# Tuning an antibody Fv against an SseB N-terminal domain-containing protein

Our target was an SseB protein N-terminal domain-containing protein, possibly just one domain of it: MTDLAPQTPIETLLKAAMDGAVPIRAFMEAFVASEVVLLTGSLVTPDGSGFDPLLFDKQGTLHVAVFTDPSRVGTYSQQAEHQIRWLMLDVLRRVPGGYGVVINPGTPLGFEISPSGVGEILKDFAQG

We began with this antibody Fv: VH: EVQLVESGGGLVKPGGSLRLSCAASGFNLIDSDMHWVRQAPGKGLEWVSSIFGYGGYAYYADSVKGRFTISRDNSGNSLFLQMNSLRVEDTAVYYCARDQWTIKRKKPPEAKNNWGQGTLVTVSS VL: QSVLTQTPSASGTPGQRVTISCSGSRSDISLDNAYWFQQFPGAAPQLLIYRADKRPSGVPARFSGSKSDTSASLAISGLRSEDEAHYYCAATGLFFNVWVFGGGTKVTVL

Every structure and effect you will meet comes from a prediction model, not an experiment, and real binding may differ.

## 1. H:D33T

Our first mutant carried H:D33T in CDR-H1. (H: and L: mark the antibody's heavy and light chains, unprefixed residues are the target's, and each chain is numbered sequentially.) It came out about level with the starting design in the prediction, so the start remained the baseline, our best design so far. The swap traded a negative charge for a small neutral side chain, but neither antibody could be placed reliably on the target.

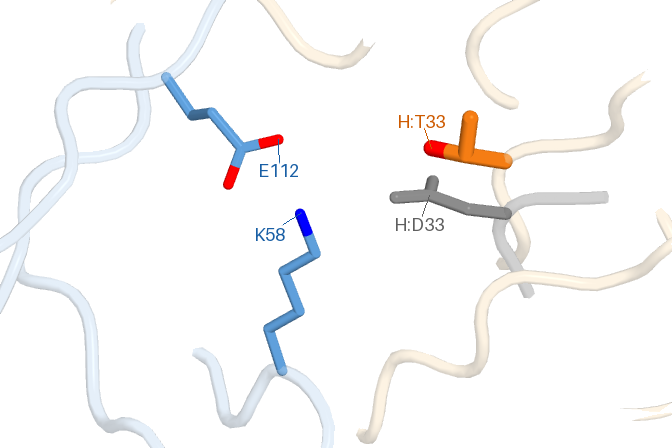
H:D33T beside Lys58 and Glu112, with the old side chain in gray, the new one in orange and target residues in blue. Each close-up shows one of several predicted models, with close polar atoms joined by dashes; the text follows the consensus of the predictions, so the two can differ.

## 2. L:L94Y

Next came L:L94Y in CDR-L3, which was expected to hurt. Tyrosine is bulkier and more polar than leucine, but with both binding positions uncertain, we had no contacts to explain the loss. Leucine stayed.

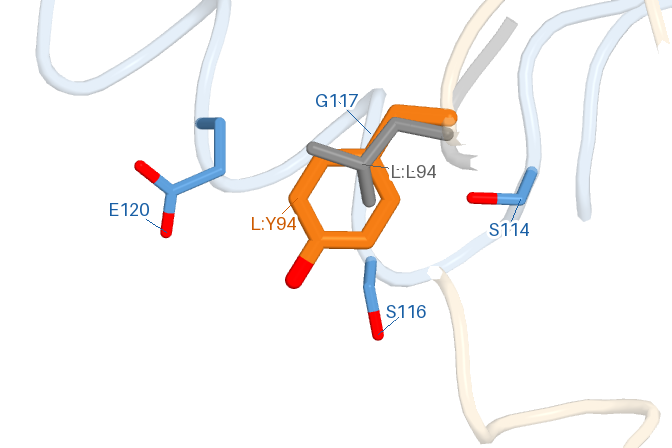
L:L94Y with Ser114, Ser116, Gly117 and Glu120.

## 3. L:R51Y, L:L94V and L:F95Y

This mutant combined L:R51Y in CDR-L2 with L:L94V and L:F95Y in CDR-L3. It came out behind in the prediction and was dropped. It removed a positive charge, shortened an aliphatic side chain and added a hydroxyl to a ring. We still lacked a trustworthy complex, and could not separate those effects.

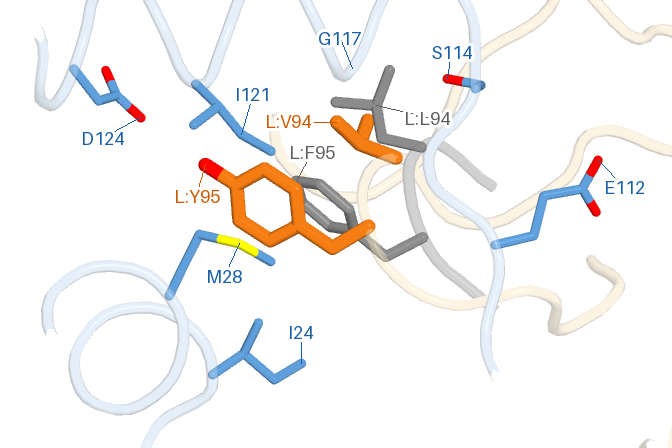
L:F95Y and L:L94V among target residues including Ile24, Met28, Ser114 and Ile121.

## 4. H:R105E

What about H:R105E, a charge reversal in CDR-H3? It was expected to hurt, and the baseline stood. The antibody's placement was doubtful with either residue, so we could not tie the result to any charge on the target.

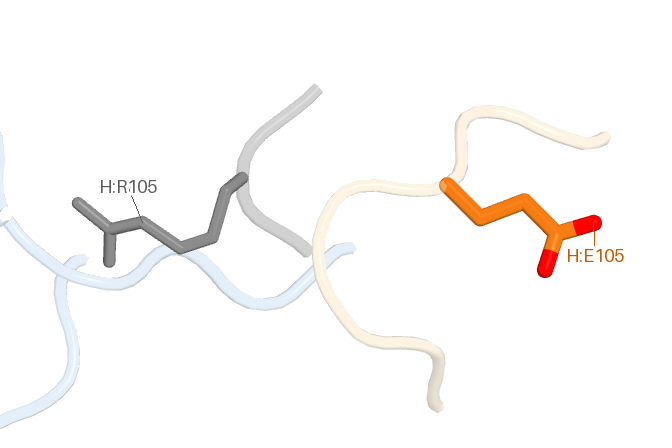
H:R105E, with the old binder overlaid on the new pose and no target residue close enough to draw.

## 5. H:G53R, H:Y54K and L:F95L

Here H:G53R and H:Y54K in CDR-H2 came with L:F95L in CDR-L3. The prediction put this mutant behind, and it was set aside. It gained long, positively charged side chains while giving up aromatic rings and a flexible glycine. No dependable interface emerged to tell us which mattered.

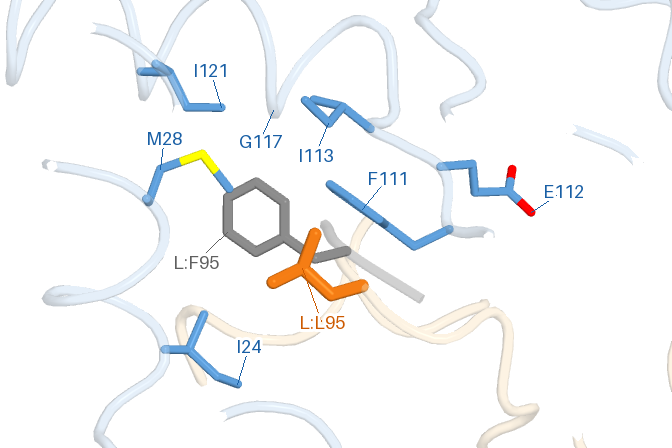
L:F95L with target residues including Ile24, Met28, Phe111, Ile113 and Ile121.

## 6. L:G93S

The swap L:G93S, in CDR-L3, came out ahead in the prediction and gave us a new baseline. The model could now place the antibody with confidence, yet L:Ser93 itself made no consistent contact with the target. So contacts did not explain the gain. Serine allows fewer backbone shapes than glycine, and one possibility is that it steadied the loop for its neighbors.

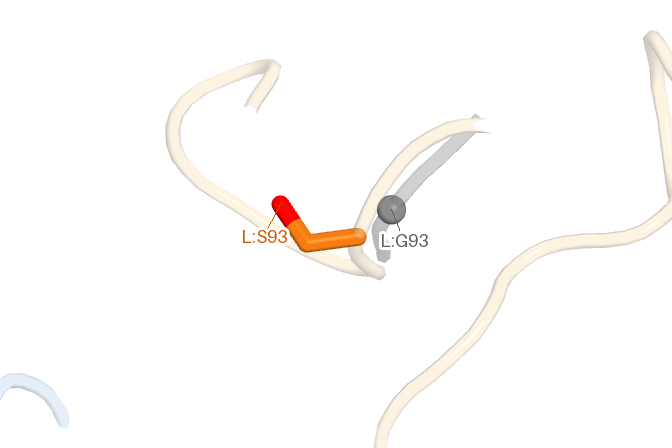
L:G93S, with no target residue near enough to be shown.

## 7. H:G53A, H:W101P and L:F96G

Now take H:G53A in CDR-H2, H:W101P in CDR-H3 and L:F96G in CDR-L3. Together they were expected to hurt badly, and none was kept.

In the baseline, H:Gly53 formed a backbone hydrogen bond with Gly106, and H:Trp101 lay against Phe56, Asp57 and Lys58. L:Phe96 nestled among the nonpolar Leu14, Ala17, Met18, Ile24, Phe27 and Phe111, while its backbone bonded to that of Glu112. The mutant had no reliable placement. Stripping away those large rings was a plausible cause, though no swap was tested alone.

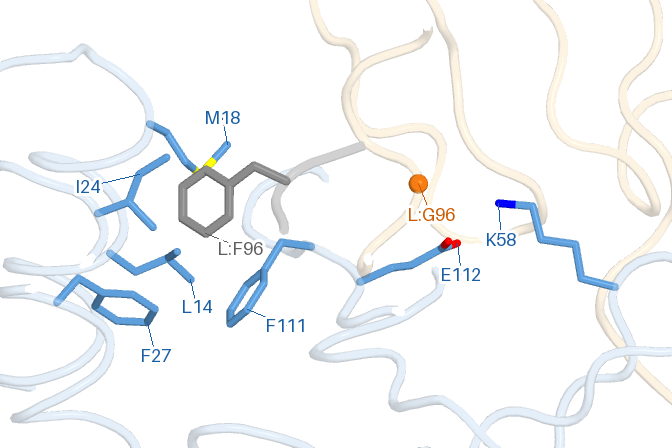
L:F96G, overlaid on the earlier design's pose, with target residues including Leu14, Met18, Ile24, Phe27 and Phe111.

## 8. H:A111P

With H:A111P, in CDR-H3, the mutant came out behind in the prediction, leaving the baseline unchanged. H:Ala111 had rested against Gln59, and with proline the whole complex became uncertain. Proline constrains the backbone and lacks an amide hydrogen, which may not have suited this version of the loop. The contacts could not settle that.

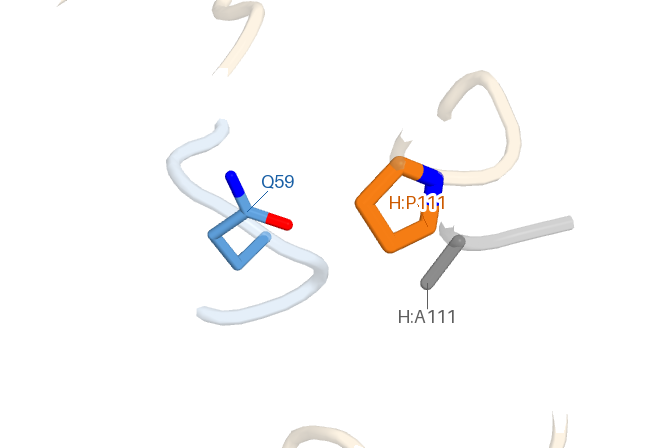
H:A111P next to Gln59.

## 9. H:G53K, L:R26N and L:F95I

This mutant brought together H:G53K in CDR-H2, L:R26N in CDR-L1 and L:F95I in CDR-L3. It fell far behind in the prediction and was discarded.

H:Gly53 had supplied its backbone bond to Gly106. L:Arg26 had formed a salt bridge with Glu120, though it also sat near the like-charged Lys123. L:Phe95 had covered Ile24, Ile113, Gly117 and Ile121. Afterward, the model could not position the antibody with confidence. Asparagine cannot make a salt bridge, and isoleucine offers less surface than phenylalanine, but we could not apportion the blame.

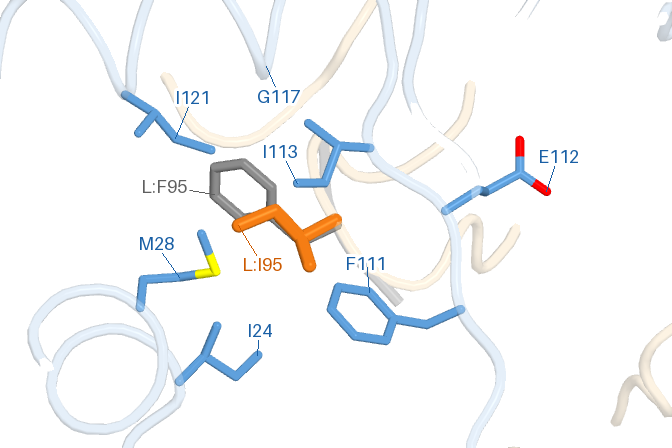
L:F95I with target residues including Ile24, Met28, Ile113, Gly117 and Ile121.

## 10. H:Y54W

Then came H:Y54W in CDR-H2. It was expected to help greatly, and this mutant became the baseline.

H:Tyr54 had only grazed Tyr76 and Gly106, whereas H:Trp54 settled against Phe56, Pro105, Gly106 and Thr107. The broader ring system probably suited this site because an aromatic side chain and a proline-glycine loop offer surfaces to lie against.

Notice that the neighbors shifted too. H:Phe52 gained contact with Gly110 and Phe111, and H:Tyr57 with Met18. Meanwhile H:Tyr57 left Val102 and lost its backbone bond to Thr107, and the bond from H:Gly53 to Gly106 disappeared. The better packing apparently outweighed those losses.

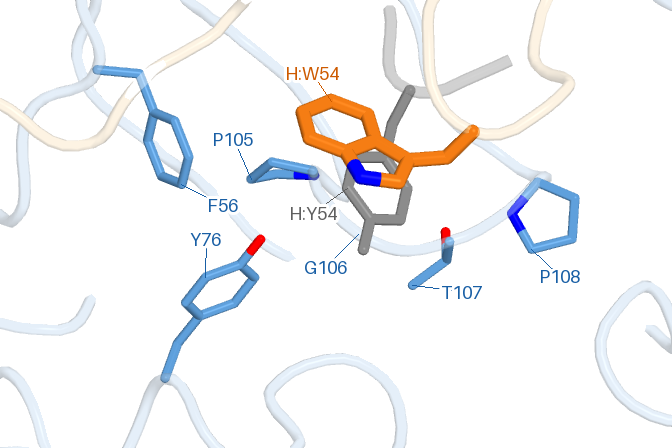
H:Y54W, with the old binder overlaid on the new pose, beside Phe56, Tyr76, Pro105, Gly106, Thr107 and Pro108.

## 11. H:D99Y

The next swap, H:D99Y in CDR-H3, came out far behind in the prediction, so aspartate stayed.

H:Asp99 had touched Lys58 and Gln59 and hydrogen-bonded to the latter. Tyrosine still touched Gln59, but lost both that bond and Lys58. Farther away, H:Phe52 came off Gly110 and Phe111, and H:Trp54 off Pro105. New contacts from H:Tyr57 to Pro108 and from L:Phe96 to Leu14 and Ala17 did not compensate. A compact, acidic hydrogen-bond acceptor seemed to fit this polar spot better than a large ring.

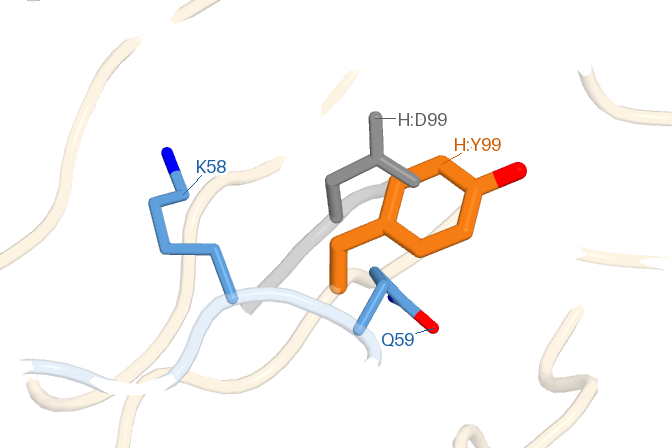
H:D99Y with Lys58 and Gln59.

## 12. H:Q100E, H:W101P and L:L94R

Consider H:Q100E and H:W101P in CDR-H3, joined by L:L94R in CDR-L3. The combination was expected to hurt severely and was not carried forward.

H:Gln100 had merely brushed Asp57, Lys58 and Gln59, but H:Trp101 had spread across Phe56, Lys58, His63, Val102 and Glu112. L:Leu94 had touched Ser116 and bonded to Ser114 through its backbone. The mutant's placement was unreliable. Both mutants containing H:W101P fared very poorly, which suggested that the tryptophan mattered, although other swaps accompanied it each time.

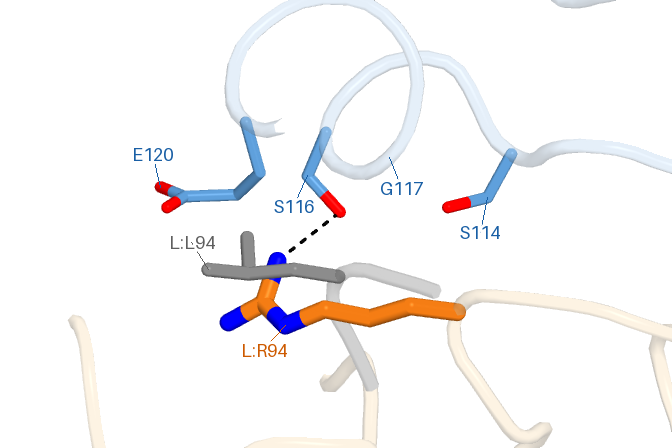
L:L94R with Ser114, Ser116, Gly117 and Glu120.

## 13. H:K104V, H:P109V and H:A111P

All the swaps here lay in CDR-H3: H:K104V, H:P109V and H:A111P. The mutant came out ahead in the prediction and took over as the baseline.

H:Val104 preserved the lysine's backbone bond and packing with Leu55, while exchanging Leu62 for Asp57. H:Val109 touched Asp57, as the proline had, but its backbone also hydrogen-bonded to Asp57 and to the backbone of Gly60. Replacing proline frees an amide hydrogen, which may have helped. H:Pro111 kept Gln59 and added Gly60, and elsewhere H:Tyr57 gained a bond to the backbone of Asp19.

Remember that H:A111P alone was expected to hurt an earlier baseline. Its effect may have depended on its surroundings, or its partners may have offset a cost. The credit belonged to the set.

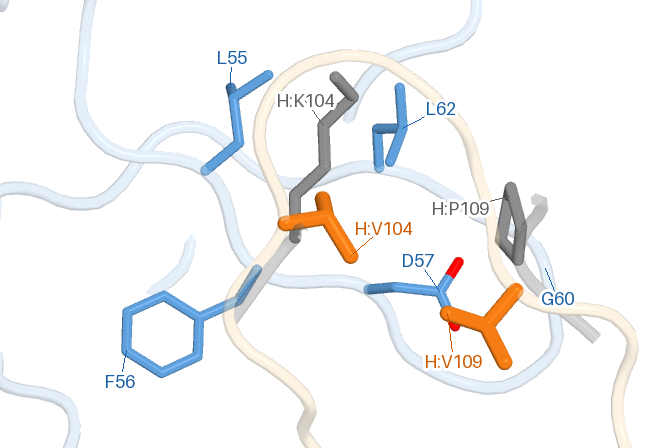
H:K104V and H:P109V with Leu55, Phe56, Asp57, Gly60 and Leu62.

## 14. H:F52Q

Back in CDR-H2, H:F52Q was expected to hurt, and we kept the phenylalanine.

Its ring had pressed against Gly110 and Phe111, while glutamine only skimmed Met18 and Gly110. H:Trp54 also lost Thr107, and H:Tyr57 lost its bonds to the backbones of Met18 and Asp19, although L:Phe95 picked up Phe111. A flexible polar side chain probably covered this nonpolar surface less well and gave the neighboring rings less support.

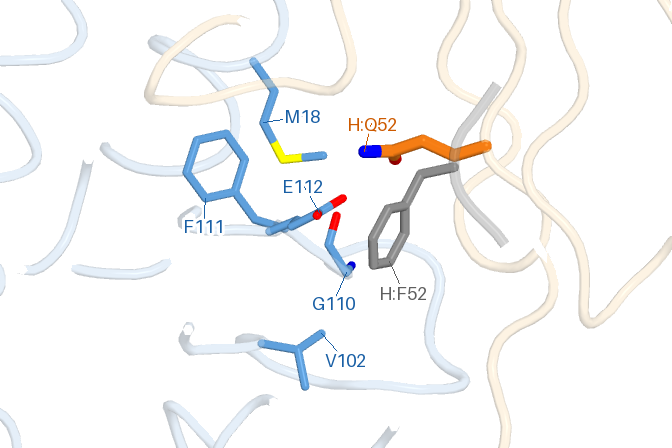
H:F52Q with Met18, Val102, Gly110, Phe111 and Glu112.

## 15. H:P111L, L:S93T and L:F95M

This time H:P111L in CDR-H3 accompanied L:S93T and L:F95M in CDR-L3. The prediction left the mutant far behind, and the baseline held.

H:Pro111 had sat against Gln59 and Gly60, L:Ser93 had just reached Ser114, and L:Phe95 had covered Met28, Ile113, Gly117 and Ile121. No credible complex remained. The swaps looked mild, but they could have altered both loops' shapes, and methionine lacks a rigid, flat face. Their separate effects were unknown.

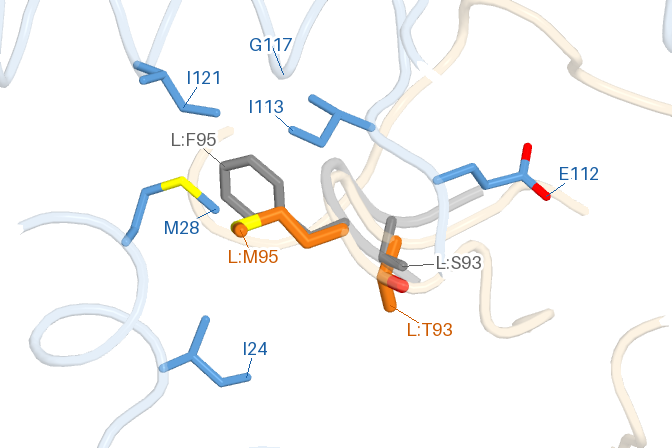
L:F95M and L:S93T with target residues including Ile24, Met28, Ile113 and Ile121.

## 16. H:Y57V, H:V104F and L:Y50W

Next were H:Y57V in CDR-H2, H:V104F in CDR-H3 and the framework swap L:Y50W. They were expected to hurt a great deal and were dropped.

H:Tyr57 had lain against Met18 and Asp19, hydrogen-bonding to both backbones and to the aspartate's side chain. H:Val104 had bonded to the Leu55 backbone and touched Leu55 and Asp57, while L:Tyr50 had met Gly60. The mutant could not be placed dependably. Losing the tyrosine hydroxyl at H:57, or crowding from either larger ring, might have been responsible.

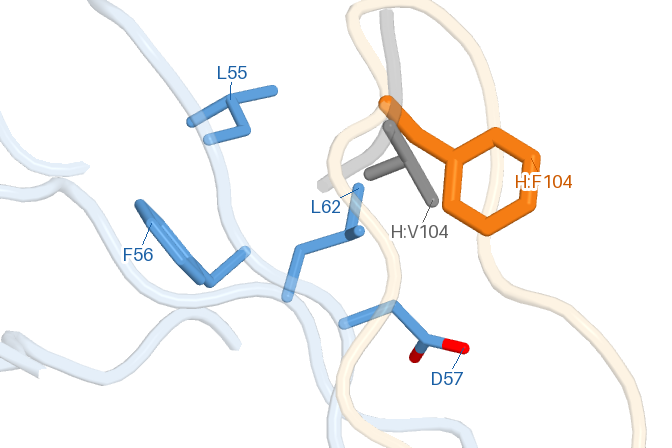
H:V104F with Leu55, Phe56, Asp57 and Leu62.

## 17. H:K112L, L:L94N and L:F95K

Here H:K112L in CDR-H3 was combined with L:L94N and L:F95K in CDR-L3. This mutant came out far behind in the prediction and was not kept.

H:Lys112 had made only glancing contact with Gln59. L:Leu94, however, had rested on Ser116, Gly117 and Glu120, with its backbone bonded to Ser114, and L:Phe95 had occupied the patch around Met28, Ile113 and Ile121. The model lost confidence in the complex. Putting polar and charged groups where nonpolar ones had been packed was a likely cause, though not an isolated one.

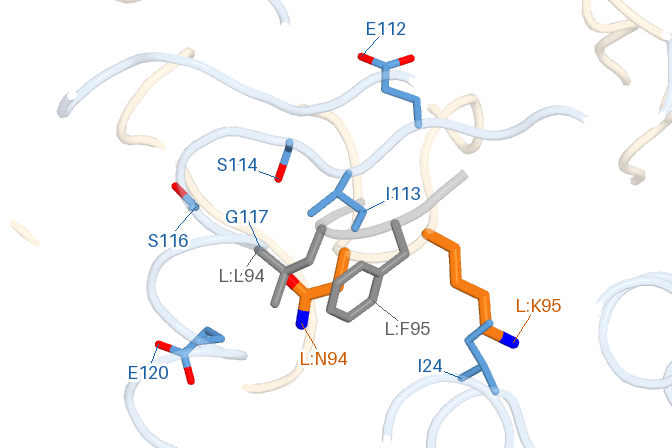
L:L94N and L:F95K, overlaid on the earlier design's pose, with target residues including Ile24, Ile113, Ser114, Ser116 and Glu120.

## What this target wants from a binder

The best design was mutant 13, carrying L:G93S, H:Y54W, H:K104V, H:P109V and H:A111P. It came out far ahead of the start in the prediction, with a confidently modelled interface.

Its sequence was: VH: EVQLVESGGGLVKPGGSLRLSCAASGFNLIDSDMHWVRQAPGKGLEWVSSIFGWGGYAYYADSVKGRFTISRDNSGNSLFLQMNSLRVEDTAVYYCARDQWTIVRKKPVEPKNNWGQGTLVTVSS VL: QSVLTQTPSASGTPGQRVTISCSGSRSDISLDNAYWFQQFPGAAPQLLIYRADKRPSGVPARFSGSKSDTSASLAISGLRSEDEAHYYCAATSLFFNVWVFGGGTKVTVL

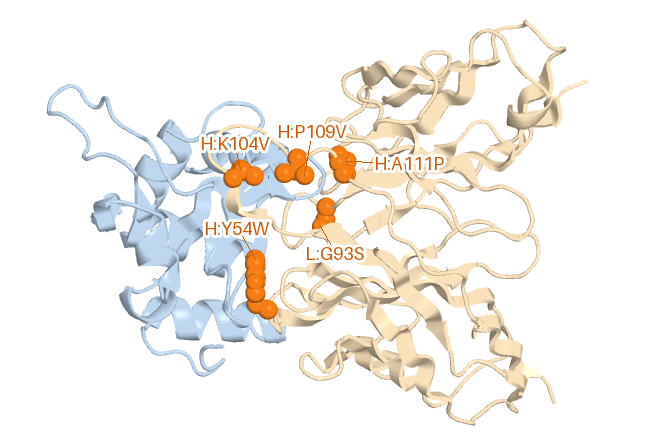
The whole final complex, with the target in pale blue, the binder in pale orange and side chains that differ from the start as orange spheres.

So what did the predictions favor? First, aromatic rings on the target's nonpolar surfaces. The clearest cases were H:Trp54 against Phe56 and the Pro105 to Thr107 loop, and H:Phe52 against Gly110 and Phe111. H:Trp101 near Phe56 and His63, L:Phe95 on Met28, Ile113 and Ile121, and L:Phe96 on Ile24 and Phe111 also looked important, though they were only changed alongside other residues. Next to them, leucine was preferred at L:94 and serine over glycine at L:93.

Second, they favored a CDR-H3 that followed the target from Leu55 to Gly60, with backbone hydrogen bonds from H:Thr102, H:Val104 and H:Val109. The valines and H:Pro111 were supported only as a set.

Third, they favored well-placed polar groups, above all the compact H:Asp99 beside Lys58 and Gln59. The final model also showed H:Tyr57 bonded to Met18 and Asp19, and salt bridges from H:Asp33 to Lys58 and H:Lys106 to Asp52, although the value of each was not isolated.

Finally, the predictions argued against trading the interface rings for small or polar residues, putting a bulky ring at H:99, or reversing the charge at H:105.